A tyrosine on a helix of the target offers an aromatic ring for packing and a hydroxyl for hydrogen bonding. That target is a DUF4041 domain-containing protein from an unclassified Arthrobacter, and our starting point is a 63-residue minibinder.

Target: MKFVNQMSTIMLRAYNAEAENCVKTVKAGDLATATARLTKAKEQIERQGTMINLRVDETYRHLRIQEMVLAAEHLQVLAAEKELERARREELREQKQAEAELAAAPQKLAKERAMHQANLDALIANGDLEGAERMRVKIVEDELALADIERRAANIHPATCTSSPTSAHSERTWSRSG

Starting binder: MSIKEKAERLIEEYLELAEEYPENFEAQPSGYDEDGRPIYNKPKFFNIEEVIELIEERFLKDQ

Every structure here, and every gain, loss or tie, is computed rather than measured. Each design is compared with the reference, the best binder so far. Residues are the binder's unless identified as the target's.

## Design 1

Ala7 grazes target Leu70, Asn24 has no steady partner, and Arg58 forms salt bridges with target Glu20 and Glu67. Is A7L/N24H/R58I expected to be deleterious to binding?

Prediction: Yes, severely, so the starting binder remains the reference. No reliable pose emerges. Losing the salt bridges may contribute, but the replacements cannot be separated.

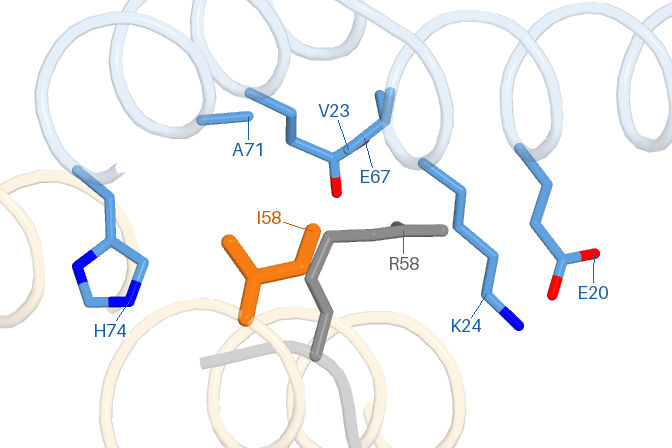
R58I near target Glu20, Val23 and Glu67, with the old side chain gray, the new one orange and target residues blue. Only one of the repeated predictions is pictured each time, with dashes for its possible hydrogen bonds; the text follows the consensus of the predictions, so the two can differ.

## Design 2

Lys42, on the second strand, makes no lasting target contact. True or false: K42L strengthens modelled binding?

Prediction: True, and this becomes the reference. The pose shifts, and Leu42 nestles among target Ser8, Met11, Leu12, Leu54 and Val56, its backbone hydrogen-bonding to those of target Arg55 and Asp57. This largely nonpolar patch probably accepts leucine more readily than a charged lysine.

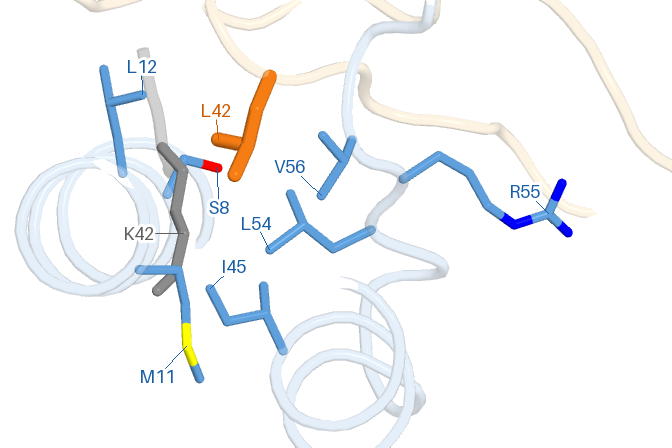
K42L among target Met11, Leu12, Leu54 and Val56, with the old binder overlaid on the new pose.

## Design 3

Glu13 touches target Leu63, Asp33 hydrogen-bonds to target Asn53, and Leu42 fills the nonpolar patch. What affinity change is expected for E13D/D33S/L42M?

Prediction: None to speak of; the reference stays. Asp13 keeps its partner, Ser33 loses the hydrogen bond, and Met42 still reaches target Leu12 and Leu54. Another hydrophobic side chain apparently serves at position 42.

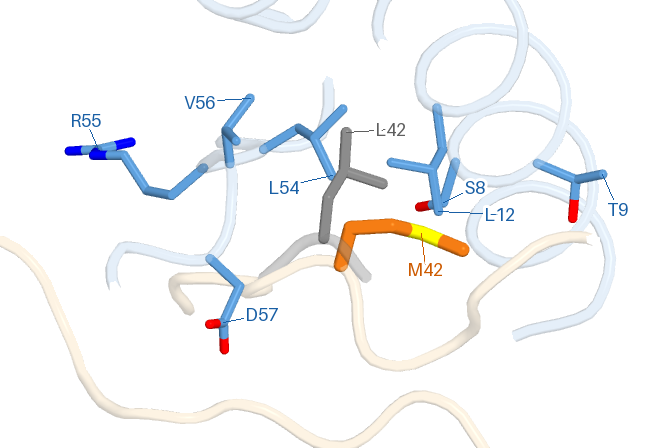
L42M beside target Leu12, Leu54 and Arg55.

## Design 4

Pro38's backbone hydrogen-bonds to target Asn53, while Phe45 and Leu54 touch target Ser8 and Glu20, respectively. Could P38Y/F45T/L54H give a tighter predicted hold?

Prediction: No, the hold is similar, and the reference stands. Tyr38 preserves the backbone bond, Thr45 loses contact, and His54 hydrogen-bonds to target Glu20. Gain and loss may cancel.

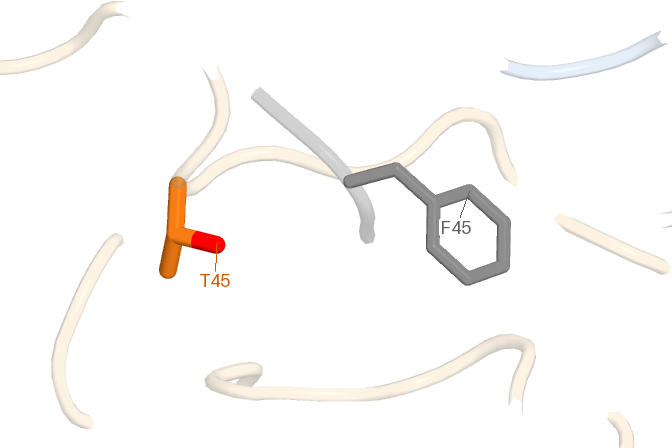
F45T, with the old binder overlaid on the new pose and no target residue close enough to draw.

## Design 5

Glu13 rests on target Leu63, Gln28 has no steady partner, and loop residue Pro43 meets target Leu12, Asp57 and Tyr60. What does E13K/Q28L/P43A do to the modelled interaction?

Prediction: It tightens it, and all three replacements carry forward. Lys13 adds a hydrogen bond to target Gln66, Leu28 stays unengaged, and Ala43 retains target Asp57 and Tyr60. The new bond or a more flexible loop could be responsible.

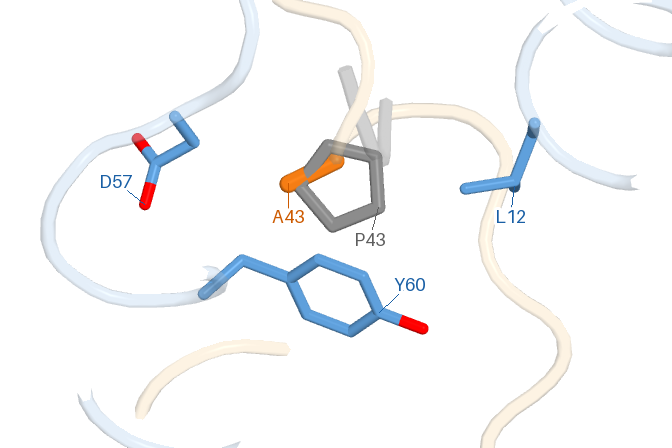
P43A beside target Leu12, Asp57 and Tyr60.

## Design 6

Ile3 lies against target Leu70, Glu73, His74 and Val77. Tyr21 hydrogen-bonds to target Asp57, and Arg58 pairs with target Glu20. Is I3T/Y21L/R58A deleterious to computed binding?

Prediction: Yes, strongly, and it is dropped. Thr3 keeps only target Leu70 and His74, and both polar links vanish. Any of these losses could matter.

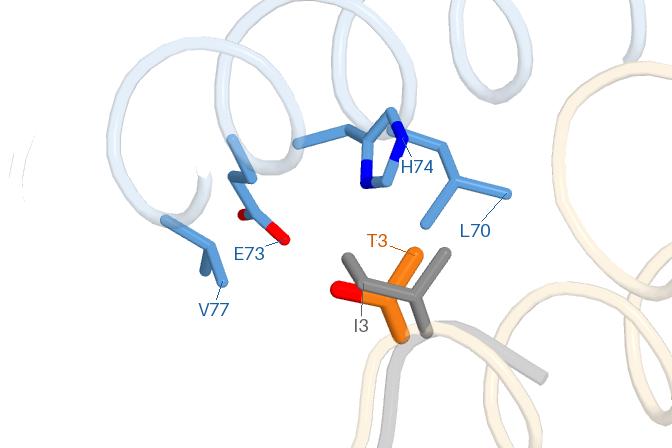
I3T facing target Leu70, Glu73, His74 and Val77.

## Design 7

Glu8, on the first helix, has no stable target contact. True or false: E8L strengthens predicted binding?

Prediction: False; binding is essentially unchanged, and the reference stays. Leu8 also makes no steady contact, which probably explains the indifference.

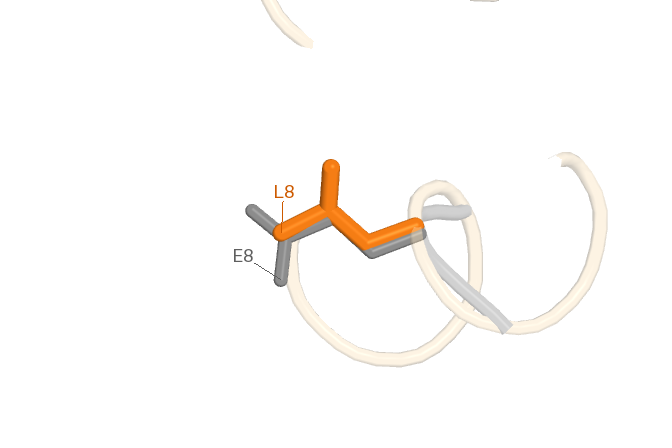
E8L, with no target residue near enough to show.

## Design 8

Ala27 sits in a loop, without a steady target partner. What affinity change is expected for A27P?

Prediction: A decrease, so we keep the reference. Pro27 only brushes target Met1 and Val4. Proline may constrain this loop for little return, though the contacts leave the cause unclear.

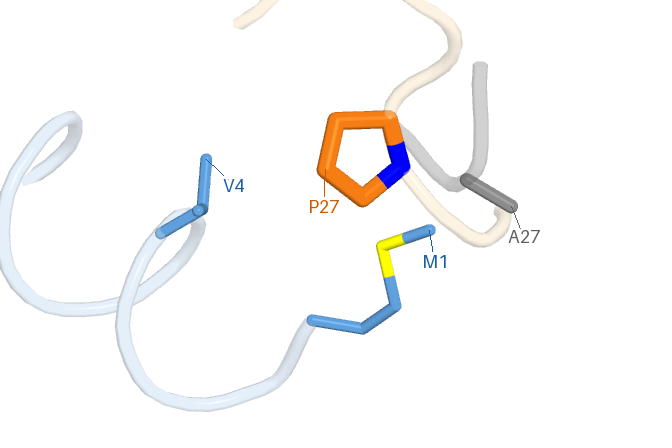
A27P near target Met1 and Val4.

## Design 9

Phe59, on the second helix, lies against target Leu70, Ala71 and His74. Could F59M tighten the modelled hold?

Prediction: No, the hold is far looser, and Phe59 stays. Met59 disengages, and Arg58's salt bridge to target Glu20 and Lys13's bond to target Gln66 disappear. A broad, rigid ring may steady the helices as flexible methionine cannot.

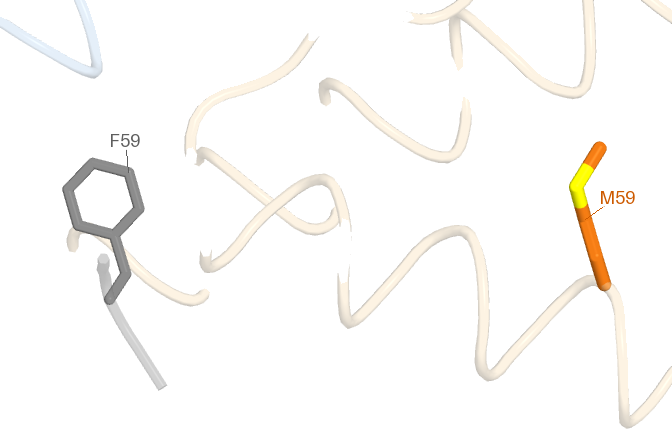
F59M, with the old binder overlaid on the new pose and no target residue within drawing range.

## Design 10

Leu10 contacts target Leu63, Gln66 and Glu67, while Asp33 and Asn41 hydrogen-bond to target Asn53 and Asp57, respectively. What does L10F/D33H/N41T do to the computed interaction?

Prediction: It loosens it greatly, and the reference stands. No trustworthy pose remains, so crowding by Phe10 and broken hydrogen bonds are only possible explanations.

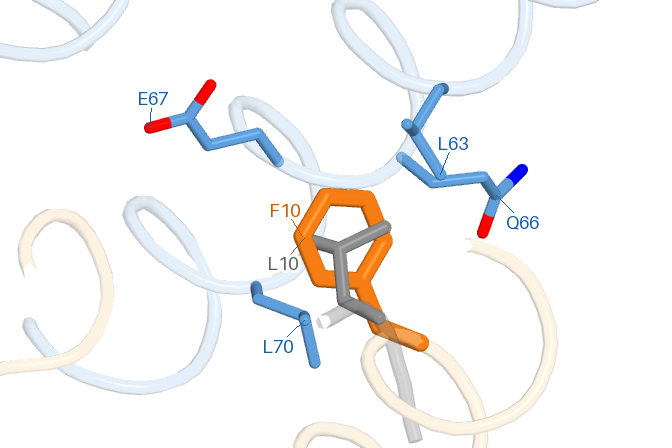
L10F beside target Leu63, Gln66, Glu67 and Leu70.

## Design 11

Leu17 touches target Thr59, Tyr60 and Leu63. Tyr40 pairs backbones with target Asn53 and Arg55, and Phe59 covers target Leu70, Ala71 and His74. Is L17Y/Y40F/F59I expected to be deleterious?

Prediction: Yes, and it is set aside. Tyr17 gains a hydrogen bond to target Asp57 as Tyr21 loses its own. Phe40 keeps the pairing, while Ile59 misses target Ala71. Losing the ring at position 59 is a plausible cause, though not isolated here.

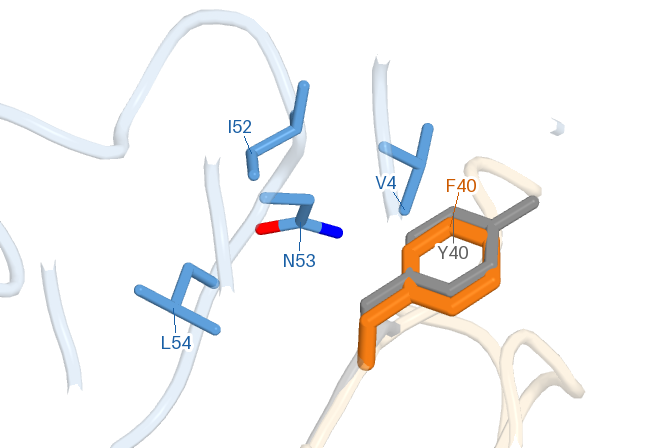
Y40F near target Val4, Ile52, Asn53 and Leu54.

## Design 12

Ala27 and Lys44, in loops, and Glu49, on the second helix, all lack steady target contacts. What affinity change is expected for A27P/K44S/E49L?

Prediction: An increase, making this the reference. Pro27 settles against target Val4 and Asn5, Ser44 skims target Leu12, and Leu49 remains unengaged. Asn47 gains packing against target Leu12 and a hydrogen bond to target Asn16. Since A27P alone fares worse, the benefit seems to require one or both companions.

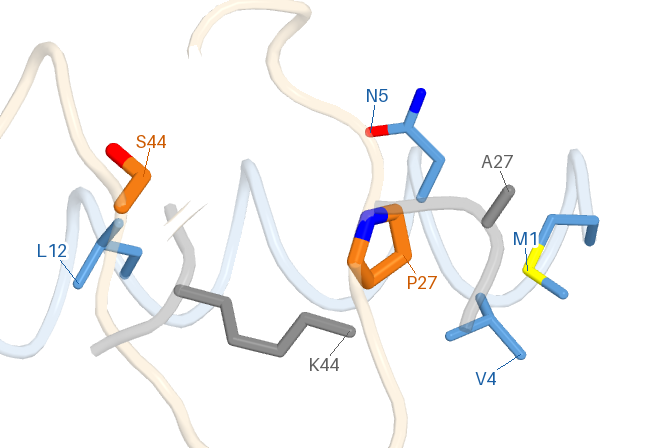
A27P/K44S near target Val4, Asn5 and Leu12, with the old binder overlaid on the new pose.

## Design 13

Leu42 sits among target Ser8, Met11, Leu12, Leu54 and Val56. True or false: L42K strengthens modelled binding?

Prediction: False; binding weakens, and leucine stays. Lys42 keeps the backbone bond to target Arg55 but loses target Met11, Leu12 and Val56, suggesting that nonpolar packing matters beyond strand pairing.

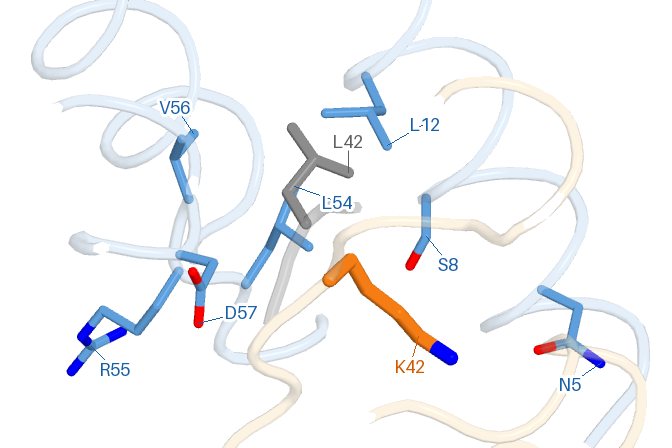
L42K near target Ser8, Leu12, Leu54 and Val56.

## Design 14

Phe59 still rests on target Leu70, Ala71 and His74. Could F59Y give a tighter predicted hold?

Prediction: No, the hold stays similar, and the reference is unchanged. Tyr59 keeps target Leu70 and His74. The ring appears to be what counts, with the hydroxyl tolerated.

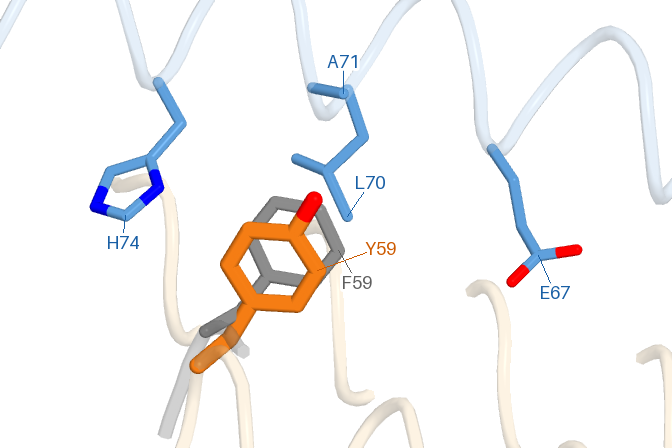
F59Y beside target Leu70, Ala71 and His74.

## Design 15

Leu15 has no lasting target contact, Leu42 occupies the nonpolar patch, and Ala43 touches target Tyr60. What does L15E/L42K/A43P do to the modelled interaction?

Prediction: It loosens it sharply, leaving no dependable pose, and the reference stands. L42K is already unfavorable alone; the other replacements probably add to the damage.

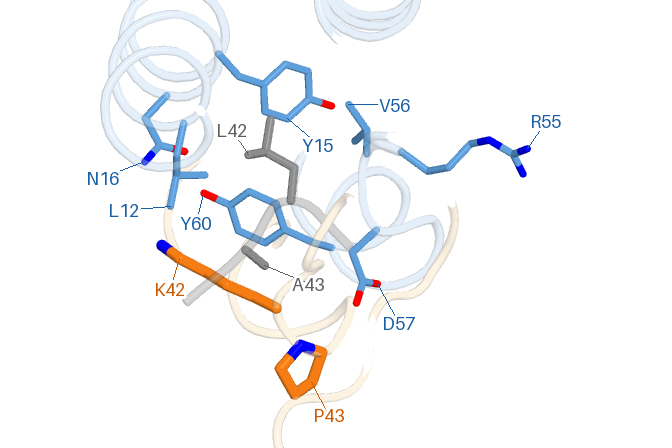
L42K/A43P near target Leu12, Val56, Asp57 and Tyr60, with the variant overlaid on the earlier pose.

## What the target favors

The best binder is design 12, carrying E13K/A27P/Q28L/K42L/P43A/K44S/E49L. It is predicted to bind far better than the start, with a confidently modelled interface.

Final binder: MSIKEKAERLIEKYLELAEEYPENFEPLPSGYDEDGRPIYNLASFFNILEVIELIEERFLKDQ

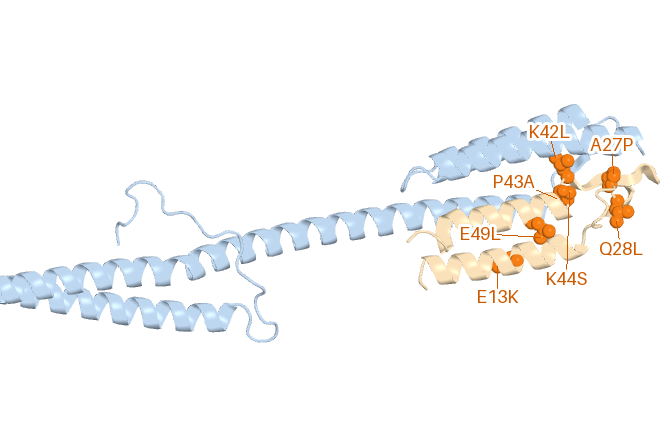
The final complex, with the target pale blue, the binder pale orange and side chains that differ from the start as orange spheres.

The predictions favor a binder strand paired with the target's backbone at Asn53 and Arg55, with a hydrophobic side chain at position 42: leucine, or possibly methionine. They also favor phenylalanine or tyrosine at position 59, against target Leu70 and His74.

Along the first helix, the best model uses hydrophobic Ile3, Leu10, Tyr14 and Leu17 to cover the target helix bearing Tyr60. Polar links join Arg58 to target Glu20, and Tyr21 and Asn41 to target Asp57. These look worth keeping, although none is tested alone.

The predictions argue against lysine at 42, removing the ring at 59, and introducing Pro27 by itself. The favorable sets E13K/Q28L/P43A and A27P/K44S/E49L are best carried whole, since no single member is shown to explain either gain.